# A nanobody interface with UPF0301 protein NIDE3217

A glutamine in a loop of the target, UPF0301 protein NIDE3217 from Nitrospirota, lay within reach of the starting nanobody's framework, CDR2 and CDR3 alike. The surrounding site combined polar loops with partly hydrophobic strands.

Target sequence: MSIPLGKGILLVAAPALNDPNFRQTVVLLCEHGPEGALGVIVNRPTAMSISEALPQVPILEGQPHVLYSGGPVQTNQVMMLYRINQTPENSHQVFDGVCLGGDLEIMERILMEQPGKESFRAYLGYSGWGPGQLESEMQTGSWITLPADPSIVFEKEPTRIWSDIFLSLDDTSRHYADMPFDPSSN

Starting nanobody: QVQLVESGGGLVQAGGSLRLSCAASGLTISDYNMGWFRQAPGKEREFVAAILKIGFTFYADSVKGRFTISRDNSKNTQYLQMNSLKPEDTAVYYCAATGNWNVGELSNYDYWGQGTQVTVSS

Backbone model:
């Protein structure tokens, strides 16, 4: 399964991809162009809740959101995906109804207007590619591409996302669906 | 011809503040991810801060909460506001530009300024 590279697609790590930063990952591509690419890994949750990371933000208290590891670049900073009907001013739209941001005020508005665990996701770090790098990785078979789906990003069980994608492809990929998920970090 | 020119360095007492500027010519900073690096005597050049062309900012742990990177696209200039300065912040500070989204790696930067000295006395 293959679609052209561009923002708003999923990069699914091929089974042979052994780089510890990306093994068994699903990456939402948030930017793509001649200068390179930026994405976030959507299926590597951490043990830390967002309220523990941001105790000064009262609306987060009691929220079910955990912090995710988005990739190996700048792992000390938080980025957010927002599920929102109207794109906020100065936000970066990734695909229909989904924006990349880091503004706590926008997060608070979203939680007030759309209370629920499917309204945003927070990430430590991101995945970055230089000019031509992702294209070369595609040519070597490192990634399978799929259209982005809000349910994969916000709703599906993170430890099952990678294996469930291979289960849905064809019978020859079924043994990957039974492979134990390895959430190893960088 | 691309030029990045730093200014605003100098001597300051611990606890003080400085604002560094980096004026660019020959490139449009809004098309690049921009960074600040520093090099203390006898040490390797290290990452300080970056601002992505989509607006996100990142900081080394040693400066987080004290330093703020920003830019003014209309002046083609980026800035590093340095507050609560410590003697260990003493270094030559370099402005840099890259098209690469992996902004923490020094080897990814294509354009560099000549540097501006910051000296923090106790």

All structures and binding effects described here were calculated, and only experiments could confirm them. Numbering runs sequentially along each chain, without an antibody scheme. Each design added substitutions to the reference, the best nanobody up to that point, and was compared with it.

## CDR2 and the neighboring CDR3 contacts

The first design was p.Phe58Tyr + p.Gly104Leu. In CDR2, Phe58 had rested against the target's Gln74, Gln77 and Tyr126, while Gly104 in CDR3 only grazed that loop glutamine, Gln74. The predicted effect was negative, and the pair was dropped. No reliable pose emerged, although either enlarged side chain might have crowded the loop.

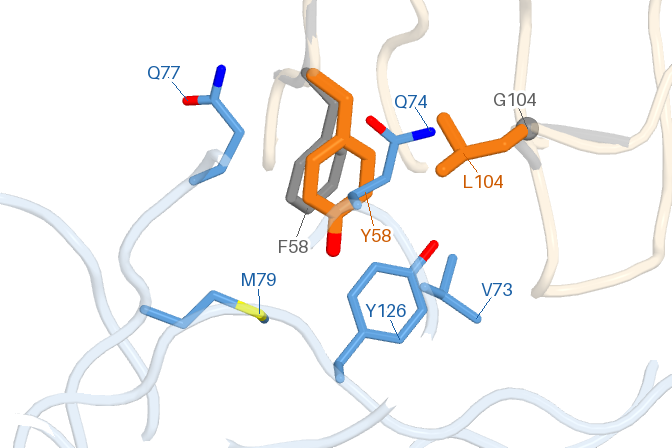
p.Phe58Tyr + p.Gly104Leu overlaid on the earlier pose near Gln74, Gln77 and Tyr126, with old side chains gray, new ones orange and target residues blue. The close-ups each come from a single predicted structure, whose polar contacts are dashed; only those that persist from model to model count as bonds in the text.

Next came p.Ile54Leu + p.Phe56Thr + p.Gly99Asn. Ile54 had contacted the target's His92, Phe56 had covered its Met79, Leu100 and Gly101, and Gly99 had brushed its Glu35. This design ranked lower and was discarded. Its placement was uncertain, but a small, polar threonine would plausibly cover a hydrophobic patch less well than an aromatic ring.

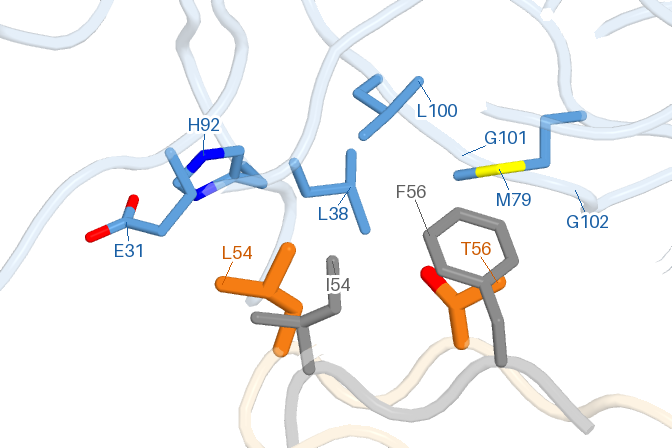
p.Phe56Thr + p.Ile54Leu beside the target's Met79, His92, Leu100 and Gly101.

In p.Ile54Asn + p.Thr57Ala + p.Val103Leu, the contact with target His92 was varied again, along with Thr57, which skimmed target Gln77, and Val103, which skimmed target Val73, Gln74 and Tyr126. The calculation disfavored the combination, leaving the reference unchanged. No dependable model resulted; lost hydrophobic packing at position 54 was one possible cause.

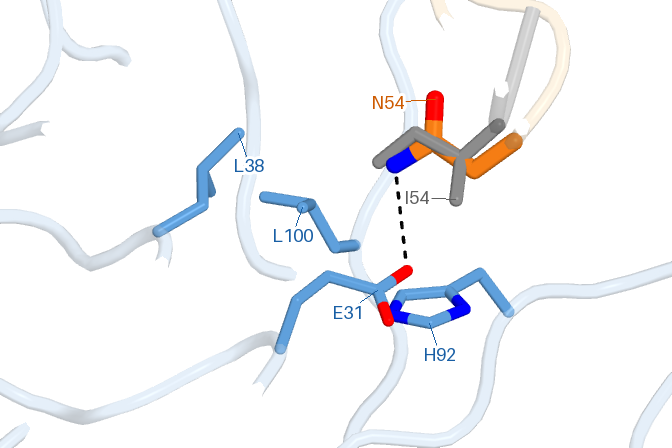
p.Ile54Asn near the target's Leu38, His92 and Leu100.

The single substitution p.Asn100Ser shortened a CDR3 residue that lay against target Gly130. Predicted affinity decreased, so asparagine stayed. The complex could not be modelled with confidence, but serine may have been too short to maintain the contact.

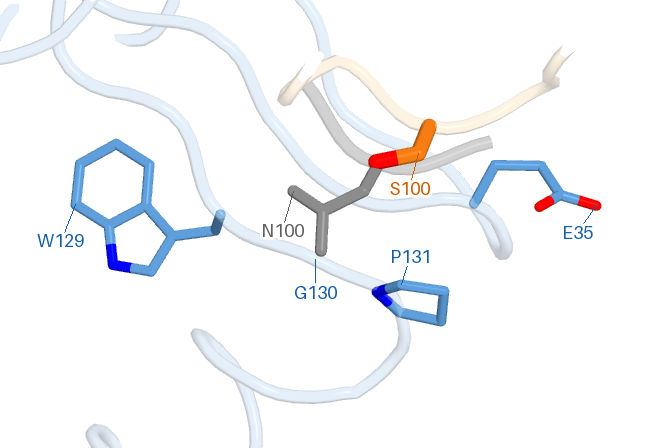
p.Asn100Ser beside the target's Trp129, Gly130 and Pro131.

The design p.Phe58Asn + p.Asn100His replaced both the ring lying on target Gln74, Gln77 and Tyr126 and the amide next to target Gly130. It was predicted to be beneficial and became the reference. Asn58 gave up Tyr126, kept both glutamines and hydrogen-bonded to Gln77, while His100 remained against Gly130. Elsewhere, the binder's Ile54 reached target Leu38, and the Thr57 backbone bonded to target Gln77. An amide, able to donate and accept hydrogen bonds, probably suited the glutamines, although this comparison could not separate the substitutions.

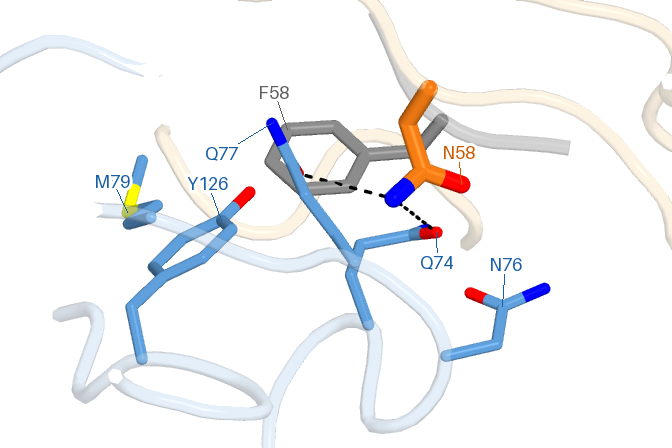
p.Phe58Asn among the target's Gln74, Asn76, Gln77 and Tyr126.

## The strand surface around Leu38 and His92

With p.Trp101His, CDR3 exchanged a tryptophan that spanned the target's Glu31, Gly36, Ala37 and Leu38 and whose backbone hydrogen-bonded to target Tyr126. The predicted effect was strongly negative, and tryptophan was retained. No trustworthy pose was found. Glycine and alanine leave strand backbone accessible to a broad, flat ring, and the smaller, more polar histidine probably covered too little of it.

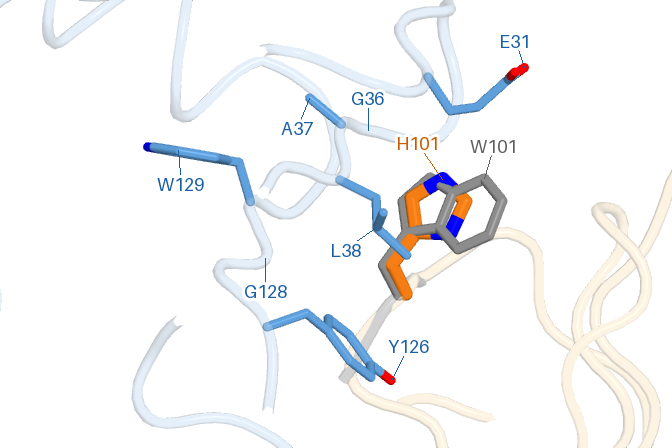
p.Trp101His with the target's Glu31, Gly36, Ala37, Leu38 and Tyr126.

The substitution p.Ile54Ala trimmed the CDR2 side chain that now touched target Leu38 and His92. The design ranked far lower and was set aside. Its geometry remained unresolved, but a methyl group presumably could not supply the packing of a larger aliphatic residue.

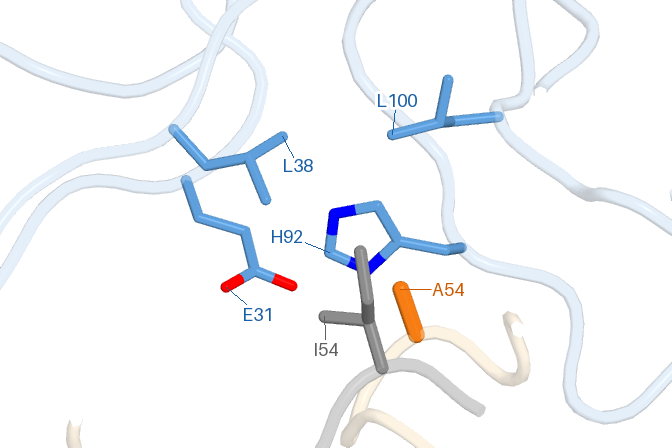
p.Ile54Ala near the target's Leu38 and His92.

## The Gln74 loop and its surroundings

In p.Ile54Leu + p.Val103Ile + p.Gly104Asp, the same isoleucine on target Leu38 and His92 changed together with Val103, by now packed against target Gln74, and Gly104, which scarcely reached it. Predicted affinity increased greatly, and all three substitutions entered the reference. Leu54 kept only His92, and Ile103 stayed on Gln74. Asp104 settled against target Val73 and Gln74, hydrogen-bonding to both the backbone and the side chain of the glutamine. The binder's Asn58 traded its bond to target Gln77 for one to Asn76 and ceased packing on Gln74, while Trp101 gained target Gly128. A carboxylate readily accepts hydrogen bonds from amide groups, which made Asp104 a plausible contributor. Leu54 had also appeared in a disfavored design, showing how companion substitutions can obscure an individual effect.

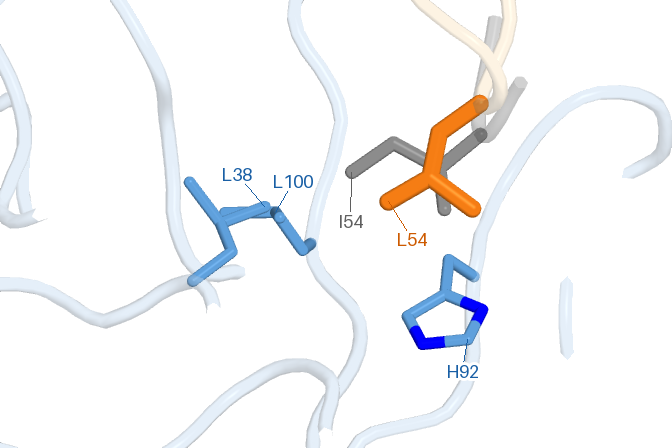
p.Ile54Leu beside the target's Leu38, His92 and Leu100.

The combination p.Gly99Thr + p.Ile103Leu + p.Asp104Trp altered the glycine near target Glu35, the isoleucine on target Gln74 and the aspartate bonded to that glutamine. It was strongly disfavored by the calculation and was not kept. The model gave no credible placement, but tryptophan would have added bulk while removing the carboxylate's hydrogen bonds.

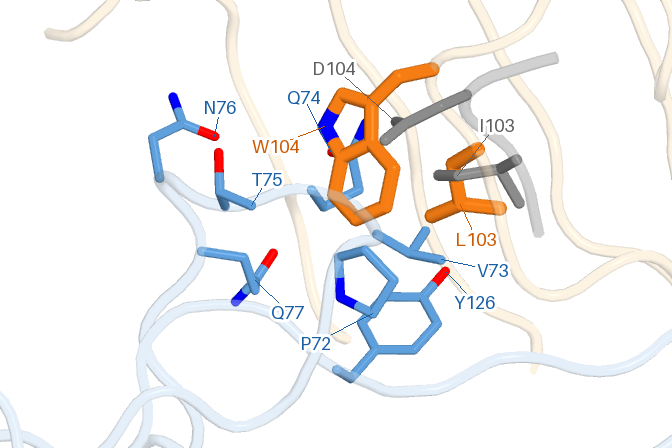
p.Asp104Trp + p.Ile103Leu overlaid on the earlier pose at the target's Val73 and Gln74.

On its own, p.Asn102Met replaced a CDR3 residue resting on target Val73. The substitution was predicted to be highly deleterious, so Asn102 remained. No reliable pose was obtained, and the earlier contact did not explain the result, since methionine ordinarily suits a valine neighbor. The asparagine may have helped to shape CDR3.

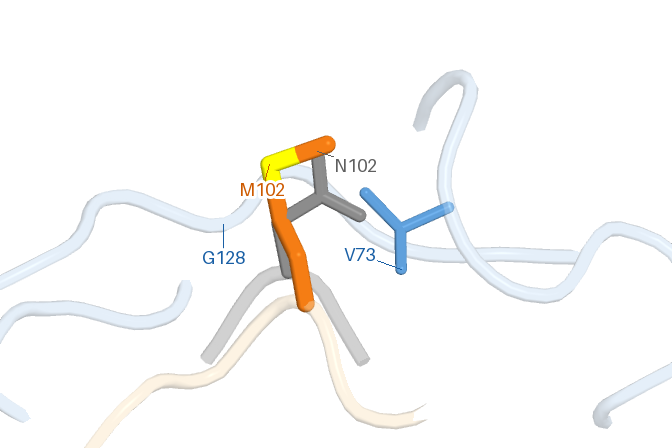
p.Asn102Met near the target's Val73 and Gly128.

## Contacts from Tyr126 to Pro131 and across CDR2

The next design was p.Asn58Phe + p.His100Asp + p.Trp101Ile. In the reference, Asn58 hydrogen-bonded to target Gln74 and Asn76. His100 lay along target Trp129, Gly130 and Pro131, bonding to the Gly130 backbone, and Trp101 covered the surface around target Ala37 and Gly128. Predicted affinity fell sharply, and none of the changes was adopted. The binding mode was undetermined, but losing both the amide bonds and the broad ring could account for the decline.

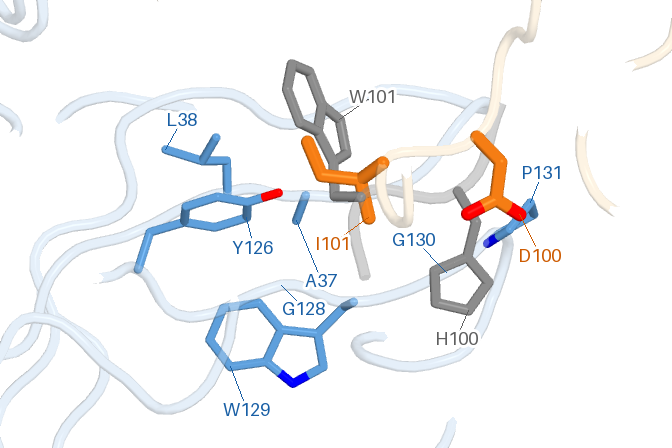
p.Trp101Ile + p.His100Asp near the target's Ala37, Leu38, Gly128 and Gly130.

The design p.Leu52Ile + p.Asn58Lys + p.Ile103Met changed a CDR2 leucine on target Tyr126, the asparagine bonded to target Gln74 and Asn76, and the isoleucine against Gln74. It ranked far below the reference, which stood. No convincing complex was produced. Among other possibilities, a long lysine that can only donate hydrogen bonds may have substituted poorly for a compact amide.

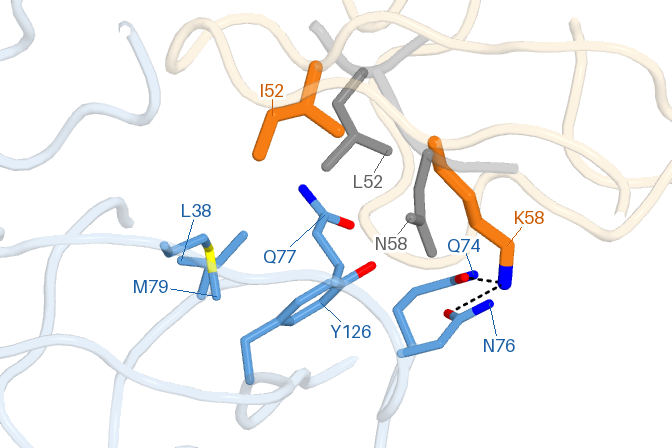
p.Asn58Lys + p.Leu52Ile with the target's Gln74, Asn76, Gln77 and Tyr126.

Within CDR2, p.Leu54Tyr + p.Phe56Trp + p.Thr57Val replaced the leucine on target His92, the ring on target Met79, Leu100 and Gly101, and the threonine whose backbone bonded to target Gln77. The predicted effect was markedly negative, and the design was abandoned. Tyr54 nevertheless kept His92 and hydrogen-bonded to target Glu31, while Trp56 added target Leu38 to the existing patch. Val57 lost the backbone bond and hardly met Gln77. The larger rings may have displaced CDR2, although the added contacts left the size of the decline unexplained.

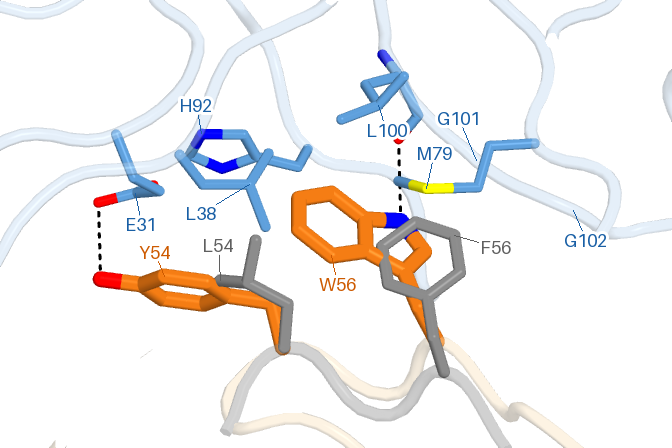
p.Phe56Trp + p.Leu54Tyr against the target's Glu31, Leu38, Met79 and His92.

The reversion p.His100Asn removed the histidine that ran along target Trp129, Gly130 and Pro131 and bonded to the Gly130 backbone. The calculation favored it, and it became the reference. Asn100 touched only Gly130, so the contacts offered no explanation. The result did suggest that the earlier gain from p.Phe58Asn + p.Asn100His had come from position 58, though the surrounding sequence had since changed.

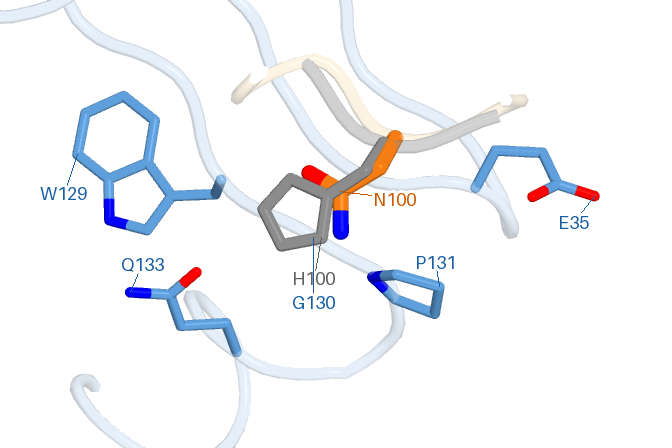
p.His100Asn beside the target's Trp129, Gly130 and Pro131.

## CDR3 between the strands and Gln74

In p.Leu52Ile + p.Trp101Met + p.Asp104Tyr, substitutions fell on the leucine against target Tyr126, the tryptophan over target Gly36 to Leu38, and the aspartate bonded to target Gln74. The design was predicted to be severely deleterious and was rejected. It yielded no dependable pose. Methionine lacked the flat ring and tyrosine the compact carboxylate, and either loss might have mattered.

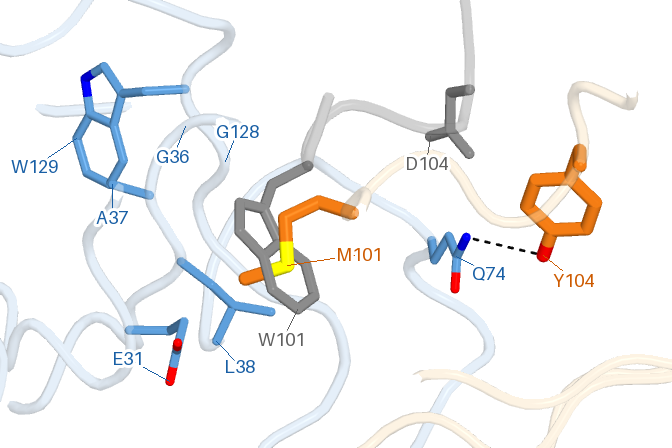
p.Trp101Met + p.Asp104Tyr near the target's Gly36, Ala37, Leu38 and Gln74.

The reversion p.Asp104Gly took away the side chain that touched target Val73 and hydrogen-bonded to target Gln74. Predicted affinity decreased steeply, so aspartate was kept. Gly104 made only marginal contact with Gln74. The binder's Asn58 lost its bonds to target Gln74 and Asn76, returning to packing on Gln74 and bonding to Gln77, and Trp101 lost target Gly128. This isolated change implied that Asp104 both gripped the loop and helped to position other parts of the binder.

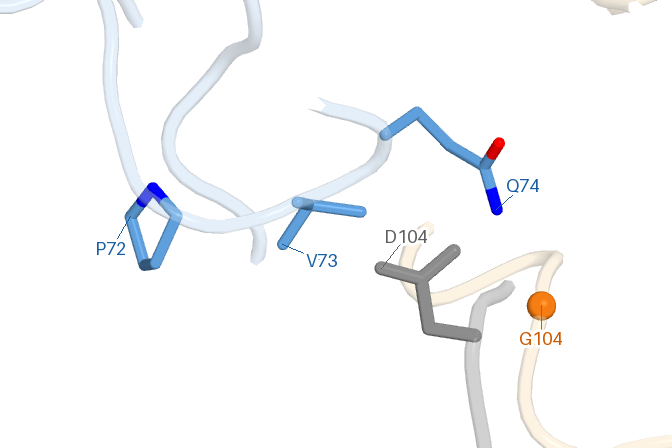
p.Asp104Gly at the target's Pro72, Val73 and Gln74.

## The interface as a whole

The best design carried p.Ile54Leu + p.Phe58Asn + p.Val103Ile + p.Gly104Asp. It ranked far higher than the starting nanobody, and its interface was predicted with confidence.

Final nanobody: QVQLVESGGGLVQAGGSLRLSCAASGLTISDYNMGWFRQAPGKEREFVAAILKLGFTNYADSVKGRFTISRDNSKNTQYLQMNSLKPEDTAVYYCAATGNWNIDELSNYDYWGQGTQVTVSS

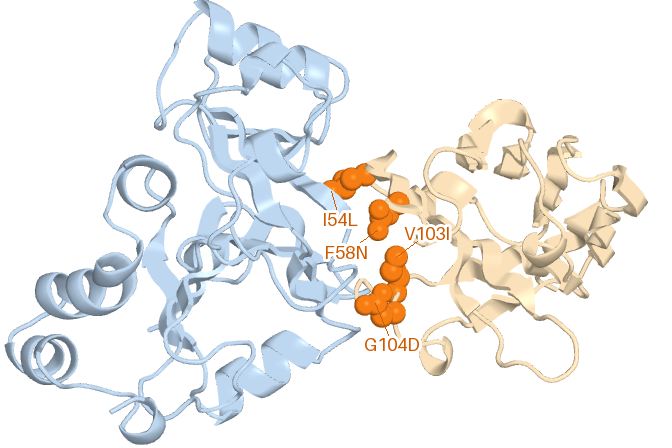
The final complex, with the target pale blue, the binder pale orange and side chains differing from the start shown as orange spheres.

At the target's Gln74 and Asn76, the predictions favored compact hydrogen-bonding side chains: aspartate at binder position 104 and, less directly supported, asparagine at 58. The binder's Phe47 and Ile103 also packed against Gln74, while Asp61 and the Tyr59 backbone bonded to Asn76. On the strands, the calculations favored tryptophan at binder position 101 and a medium aliphatic residue at 54. Leu52 and Phe56 persisted, although their replacements were never examined alone. Asparagine was preferred at binder positions 100 and 102.

The predictions argued against shrinking the binder's residues 54 or 101, removing the carboxylate at 104, or placing serine at 100 or methionine at 102. Bulky residues at 58 or 104 and enlarged rings in CDR2 were also disfavored, though only in combinations, and additional contacts did not by themselves raise predicted affinity.